# Designing a minibinder for Cas2

The target is CRISPR-associated endoribonuclease Cas2 1 from Francisella tularensis subsp. novicida.

Target sequence: MQLRKEYLIAYDIEDNKTRTIIYKQLLAYGLKAVQKSVFWGYVSIAELNAIKRLFDSSLTISDKVFITRVNMHEQKLDYSFGYDDKTFKDWDEYGHI

Starting binder: GLEEQLKILNEFVKKFVKDEDSAFLARKVYLSMLSVAKEDGLSDEEYERYRKQGIDFIKKIAKEQVGFSEEELEKLN

The predicted pose of the binder on its target:
Amino acid sequence: MQLRKEYLIAYDIEDNKTRTIIYKQLLAYGLKAVQKSVFWGYVSIAELNAIKRLFDSSLTISDKVFITRVNMHEQKLDYSFGYDDKTFKDWDEYGHI
Amino acid sequence: GLEEQLKILNEFVKKFVKDEDSAFLARKVYLSMLSVAKEDGLSDEEYERYRKQGIDFIKKIAKEQVGFSEEELEKLN
């Protein structure tokens, strides 16, 4: 049984072909593009490791990537403007139980 | 650790904050990372210190790069 945890992935990739490949692969893992070059969603540890390997094999030294655990679902009760409930509604904690 | 992750997030904030929506996204990410850190043992005092530092940095970028009004900056608090 693989537990899925909530992650945010942000990147700055110079090569257009590499950027397109990364974009498509992150979508294929079920992550959502919440802003240009910023993805959010739930992945297992196995999927996360595969994503790390994808980055390791694809990126050059001038590229940057940031992957972190987040709990954005808890932050939607705080304040949102321009990012209403539709931004993260498909990732609501109750919708994933 | 957390300080290194926050330094990296600050670099992305400089690059990706271009409008009101991205400024609030940056704020949500900051608070979300700190909330996870609190689950892992960050004290309430440390949380508030990092929260203030992060919010102040985002407000600085929003003011300088986007031109947020004082009213808009208050919404980031």
């Amino acid at each position: 049984m693989q537990l899925r945890k909530e992650y945010l992935i942000a990147y700055d990739i110079e090569d257009n072909k590499t950027r397109t490949i990364i974009y498509k692969q992150l979508l294929a893992y079920g992550l959502k593009a919440v802003q240009k070059s910023v993805f959010w969603g739930y992945v297992s540890i196995a999927e996360l490791n595969a994503i790390k390997r994808l980055f390791d094999s694809s990126l050059t030294i001038s590229d940057k990537v940031f992957i972190t655990r987040v709990n954005m679902h808890e932050q939607k009760l705080d304040y949102s403007f321009g990012y209403d409930d539709k931004t993260f509604k498909d990732w609501d904690e109750y919708g994933h139980i | 650790g957390l300080e290194e992750q926050l330094k990296i997030l600050n670099e992305f904030v400089k690059k990706f904050v271009k409008d009101e929506d991205s400024a609030f996204l940056a704020r949500k990410v900051y608070l979300s990372m700190l909330s996870v850190a609190k689950e892992d043992g960050l004290s309430d005092e440390e949380y508030e210190r990092y929260r203030k530092q992060g919010i102040d940095f985002i407000k600085k970028i929003a003011k300088e790069q986007v031109g947020f009004s004082e009213e808009e900056l208050e919404k980031l608090n």

All structures and binding changes here are computed predictions, unconfirmed by measurement.

## Helix 2 and its neighbours

Binder Lys28 lies against target Met72, Gln75 and Phe88, Val36 against target Arg69 to Asn71, and Lys75 grazes target Tyr79. Is a variant with K28L, V36T and K75L going to bind worse?

Yes, it is predicted to bind worse, so the start remains the working design. No reliable bound arrangement emerges, leaving no contacts to explain why.

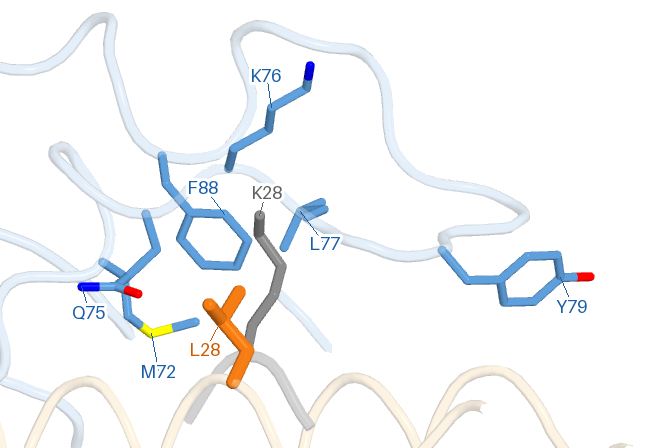
Binder K28L near target Met72, Gln75 and Phe88, with the old side chain gray, the new one orange and target residues blue. Throughout, dashed lines are the polar contacts of just the one model drawn; a bond that most other predictions lack is treated as absent in the text.

Binder Gln5 skims target Phe66 and Thr68, Asp21 skims target Phe81 to Tyr83, and Leu31 skims target Gln75. True or false: Q5Y, D21V and L31K would cost some binding?

True, predicted binding drops and the binder's placement becomes uncertain. Even light contacts are apparently no guarantee that positions can change freely.

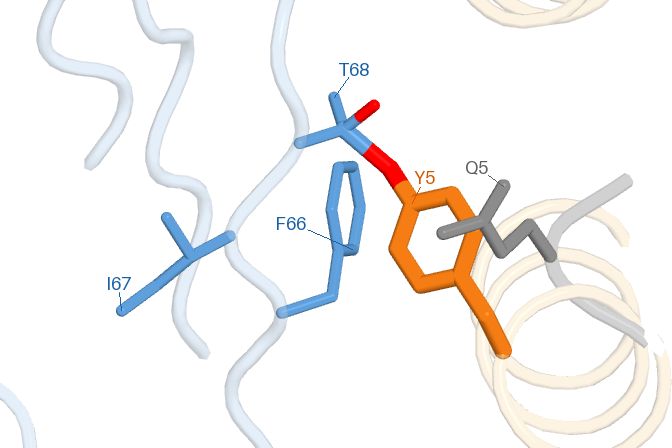
Binder Q5Y near target Phe66, Ile67 and Thr68.

Binder Phe16 and Ser22 brush target Gln35, Phe16 also brushes target Lys36, and Val36 covers target Arg69 to Asn71. Do F16N, S22P and V36Q improve on the working design?

No, they are a predicted step backward, with no dependable complex. Proline may disturb helix 2, though its effect is not isolated.

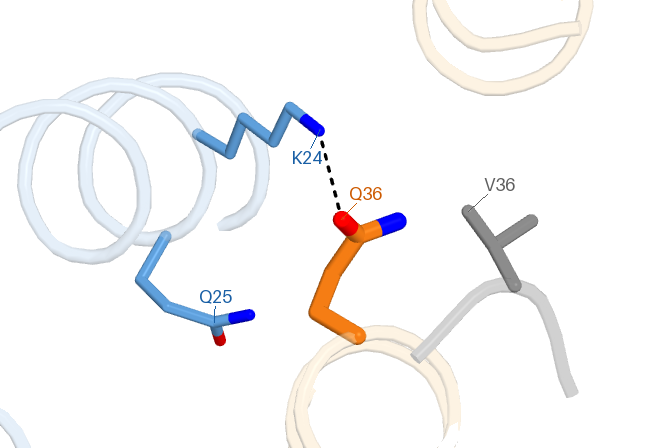
Binder V36Q with target Lys24 and Gln25.

Binder Phe12 nestles among target Ala10, Tyr11 and Lys64 to Phe66, and Gln5 grazes target Phe66. Binder Ser32 hydrogen-bonds to target Asn71 and Met72. What would Q5D, F12M and S32Y do to binding?

It is expected to weaken. The new contacts are unresolved, but tyrosine may be too large so near the target backbone.

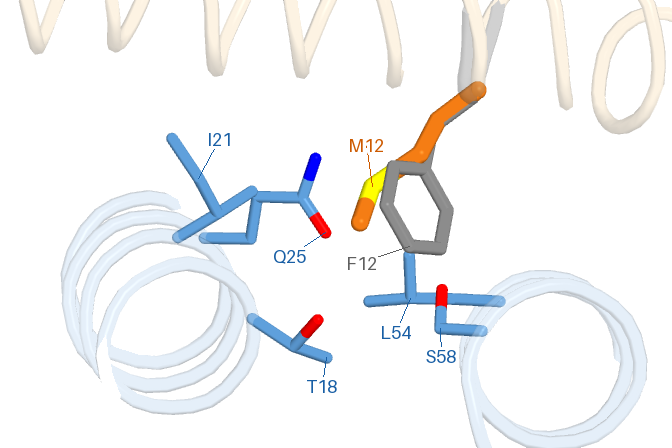
Binder F12M with target Ile21, Gln25 and Leu54.

Binder Arg27 forms a salt bridge with target Asp78, while Phe12 and Val36 rest on the target's strands. Is binding lower or higher after F12M, R27Y and V36E?

Lower, by prediction, and the docking is unclear. Losing an aromatic ring, a charge pair or a nonpolar contact could each contribute.

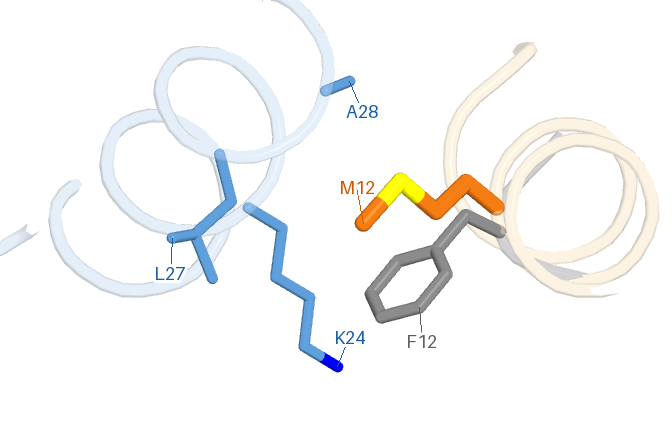
Binder F12M with target Lys24, Leu27 and Ala28.

Binder Ser35 hydrogen-bonds to target Asn71, while Glu20 and Leu31 just reach target Phe81 and Gln75, respectively. Could E20M, L31Q and S35L boost binding?

No, predicted binding stays level, and the variant is set aside. Binder Leu35 leans on target Asn71 and Gln75. Binder Asp21 gains a salt bridge to target Lys89 as binder Arg27 loses its own, so the changes may cancel.

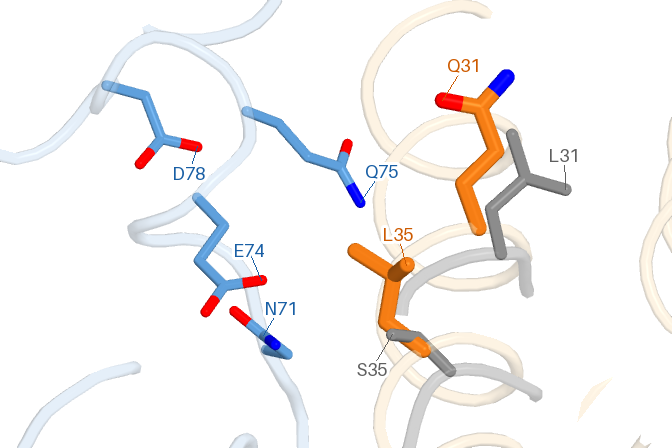
Binder S35L and L31Q near target Asn71 and Gln75.

Binder Lys28 and Val29 both meet target Met72, Val29 also meets target Leu8, and Ser35 bonds to target Asn71. Will a variant with K28T, V29L and S35H bind worse?

Yes, computed binding is worse, with no settled position on the target. The surface around target Met72 may be sensitive to side-chain shape.

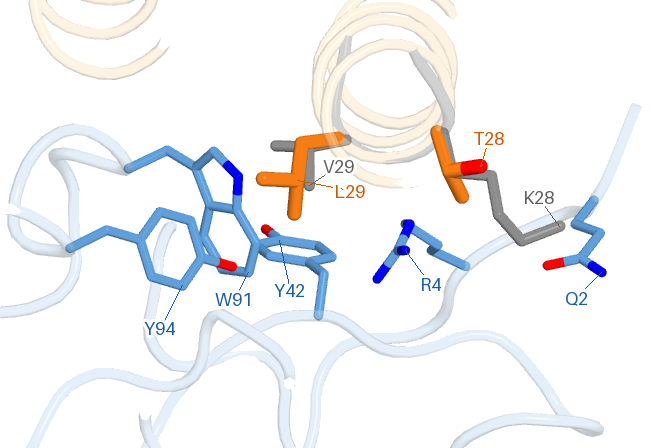
Binder K28T and V29L with target Tyr42, Trp91 and Tyr94.

Binder Leu25 rests against target Gln35 and Tyr83, Asp21 grazes that tyrosine, and Ser35 bonds to target Asn71. True or false: D21K, L25I and S35E would sacrifice some binding?

True, modelled binding declines. The complex is too uncertain to separate the charge changes from the change in shape.

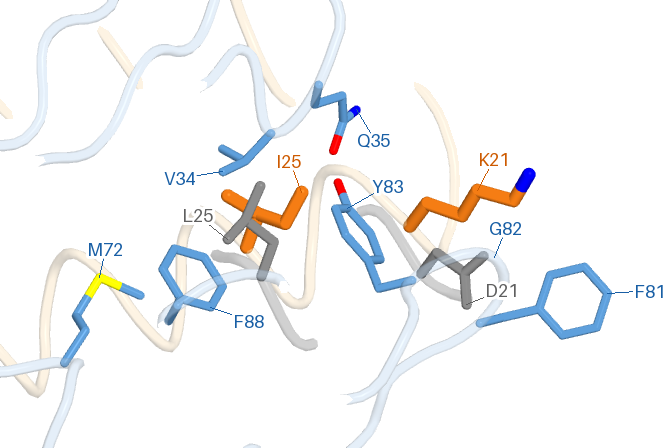
Binder L25I and D21K near target Gln35, Phe81 and Tyr83.

Binder Leu25 contacts target Gln35 and Tyr83, Arg27 pairs with target Asp78, and Leu31 brushes target Gln75. Are L25I, R27Y and L31R an improvement?

No, they are a predicted setback, without a trustworthy placement. Isoleucine branches nearer the backbone than leucine, which might suit this helix less well.

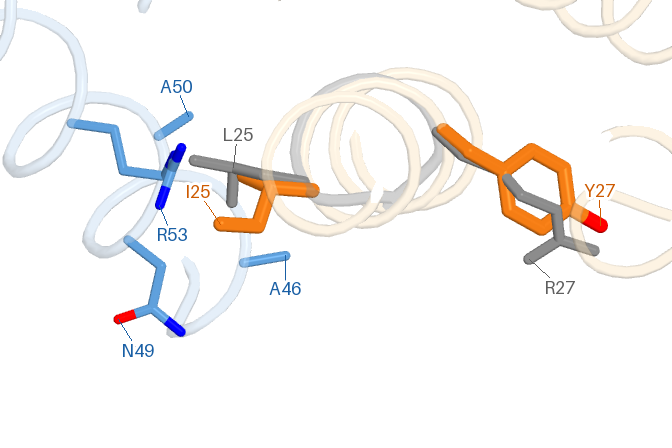
Binder L25I and R27Y with target Ala46, Asn49 and Arg53.

Binder Met33 lies on target Phe66 and Thr68, while Leu25 and Arg27 engage target Gln35 and Asp78. Suppose L25I, R27Y and M33L are introduced: what happens?

Binding is predicted to weaken, and the new contacts cannot be established. The pair shared with the previous variant may be responsible, so M33L cannot be judged alone.

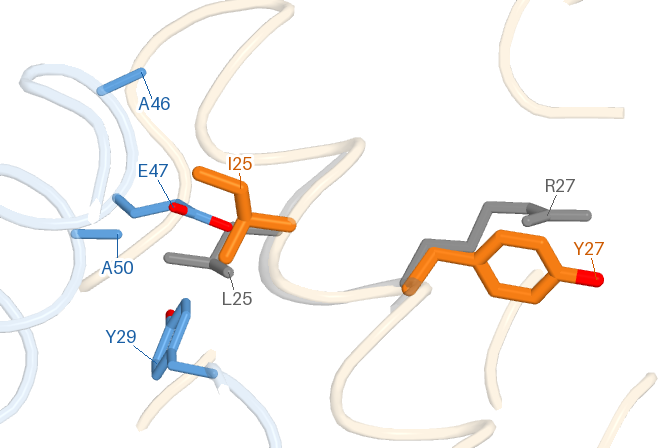
Binder L25I and R27Y with target Tyr29, Glu47 and Ala50.

## Helices 1 and 2 against the target's strands

Binder Leu9 touches target Phe66, Phe16 skims target Gln35 and Lys36, and Glu48 has no lasting target contact. Is binding lower or higher after L9F, F16K and E48K?

Predicted binding is far higher, and this becomes the working design. Binder Phe9 stays on target Phe66, while Lys16 hydrogen-bonds to the backbone of target Tyr11 and lies along target Val38. Binder Lys48 finds no partner, and Lys28 loses its hydrogen bond to the backbone of target Gln75. Aromatic packing and lysine's long reach plausibly help, but no mutation is isolated.

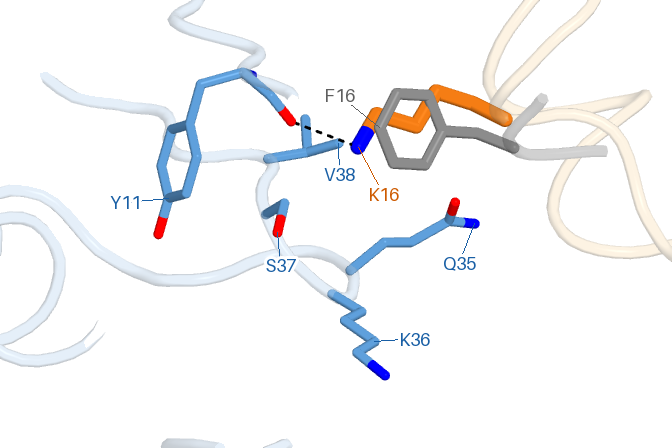
Binder F16K near target Tyr11, Gln35 and Val38.

Binder Phe12 sits among target Ala10, Tyr11 and Lys64 to Phe66, Leu25 meets target Gln35, and Lys28 meets target Met72 and Phe88. Could F12Y, L25W and K28M strengthen binding?

No, predicted binding falls sharply. Binder Trp25 and Met28 make broad contacts, but the binder shifts, Tyr12 only grazes the target, and Lys16 lets go of target Tyr11 and Val38. Added bulk on helix 2 seemingly cannot make up for loosening helix 1.

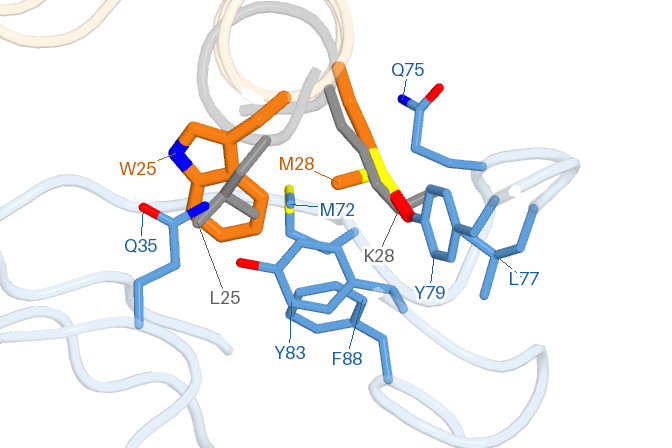
Binder L25W and K28M near target Gln35, Met72 and Phe88.

Binder Ile8 rests on target Phe66 and Leu25 on target Gln35, while Val13 has no consistent target partner. Is a variant with I8E, V13L and L25I going to bind worse?

Yes, far worse by prediction, with no clear binding mode. A charge beside target Phe66 may be costly, and L25I is again a suspect.

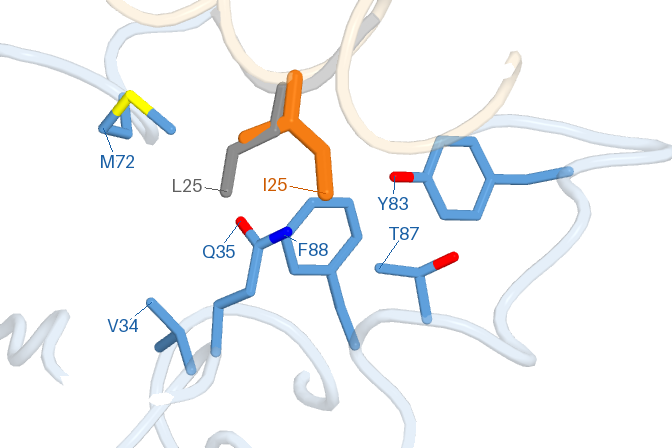
Binder L25I near target Val34, Gln35 and Tyr83.

## Around target Asn71 and the interface rim

Binder Ser32 presses against target Val70 and hydrogen-bonds to target Asn71 and Met72, while Asp40 and Lys75 lack stable target contacts. True or false: S32G, D40E and K75L would cost some binding?

False, predicted binding improves, and all three mutations join the working design. Binder Gly32 makes a backbone-to-backbone hydrogen bond with target Asn71, and Ser35 settles against that residue. Binder Glu40 forms a salt bridge with target Arg69, while Leu75 stays unengaged. Glycine may allow a closer approach and glutamate a longer reach, though their shares are unknown.

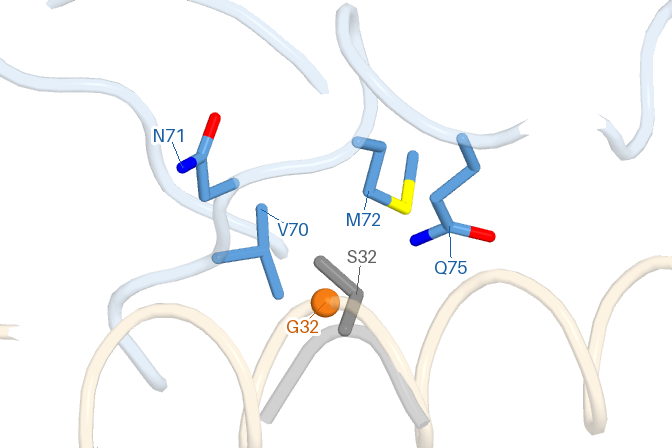
Binder S32G near target Val70, Asn71 and Met72.

Binder Ile8 touches target Phe66, while Asn10 and Asn77 have no regular target partners. Do I8T, N10K and N77Q improve on the working design?

No, the variant is predicted to be on par and is not kept. Binder Thr8 still meets target Phe66. A new hydrogen bond from binder Gln5 to target Thr68 may offset binder Phe12 trading target Tyr11, Lys64 and Val65 for Val38.

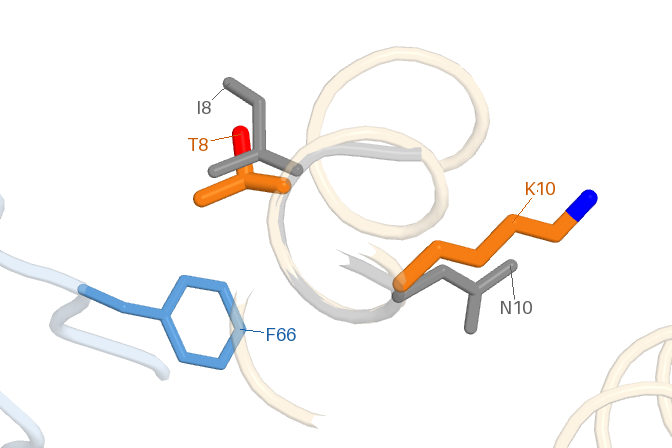
Binder I8T and N10K with target Phe66.

Binder Asp21 now grazes target Trp91, Ser22 grazes target Gln35, and Phe24 makes no persistent contact. What would happen with D21Y, S22N and F24V?

Little change in binding is expected, so the working design stands. Binder Tyr21 hydrogen-bonds to the backbone of target Val34, Asn22 bonds to target Gln35, and Val24 meets target Tyr79, Ser80 and Tyr83. These added contacts do not explain the level result.

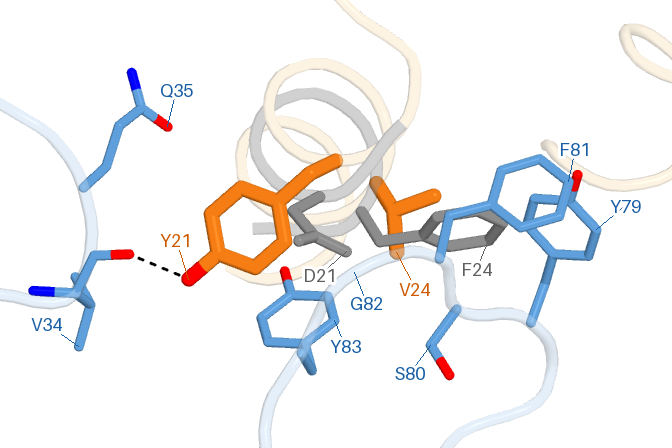
Binder D21Y and F24V near target Val34, Tyr79 and Tyr83.

Binder Leu25 lies against target Val34, Gln35 and Trp91, Gly32 bonds to target Asn71, and Met33 covers target Phe66 and Thr68. Is binding lower or higher after L25I, G32S and M33L?

Computed binding is much lower, and the placement is unreliable. Earlier working designs accommodate Ser32, which casts suspicion on L25I or M33L for the lost placement.

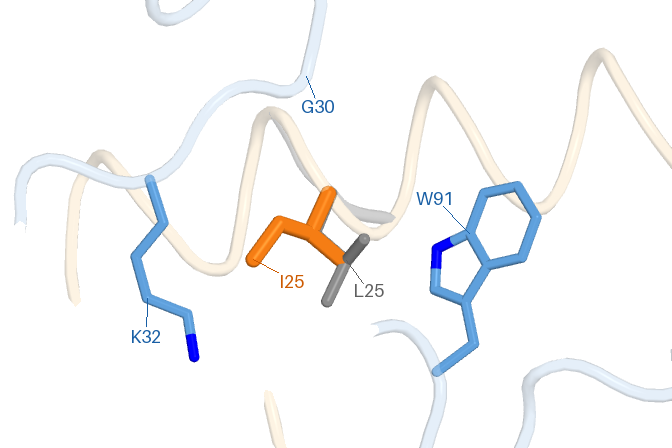
Binder L25I with target Gly30, Lys32 and Trp91.

Binder Ile8 contacts target Phe66, while Glu72 and Asn77 have no steady hold on the target. Could I8T, E72Q and N77Q boost binding?

Yes, predicted binding rises slightly, and this becomes the working design. Binder Thr8 keeps the contact with target Phe66, and neither glutamine gains one, so the contacts leave the gain unexplained.

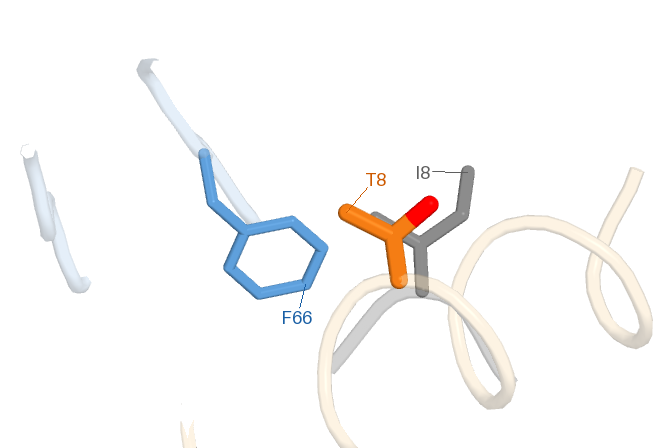
Binder I8T beside target Phe66.

## The whole interface

The best design carries I8T, L9F, F16K, S32G, D40E, E48K, E72Q, K75L and N77Q. It is predicted to bind far better than the start, with a confidently modelled interface.

Final sequence: GLEEQLKTFNEFVKKKVKDEDSAFLARKVYLGMLSVAKEEGLSDEEYKRYRKQGIDFIKKIAKEQVGFSEEQLELLQ

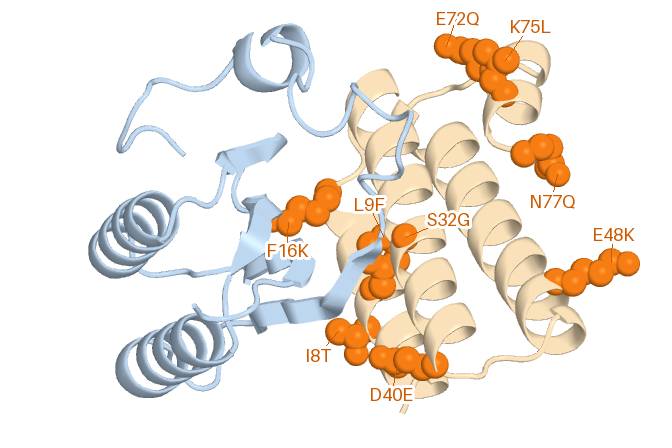
The final complex, with the target pale blue, the binder pale orange and side chains that differ from the start as orange spheres.

On binder helix 1, the predictions favor phenylalanines at 9 and 12 against target Phe66, with threonine or isoleucine at 8. They also favor binder Lys15 pairing with target Asp12, and Lys16 reaching the backbone of target Tyr11.

On binder helix 2, they favor nonpolar Leu25, Val29, Met33 and Val36 along the target's strands, with Lys28 against target Met72. Small binder residues Gly32 and Ser35, together with Glu39, hydrogen-bond to target Asn71, and acidic Glu40 pairs with target Arg69.

The predictions disfavor variants that replace binder Phe12, Leu25, Lys28 or Val36, or that put a charge at 8, proline at 22 or bulk at 32. Every variant with the mild-looking L25I fares worse, although it, like the other mutations, is never tried alone. Extra contacts by themselves do not ensure better predicted binding.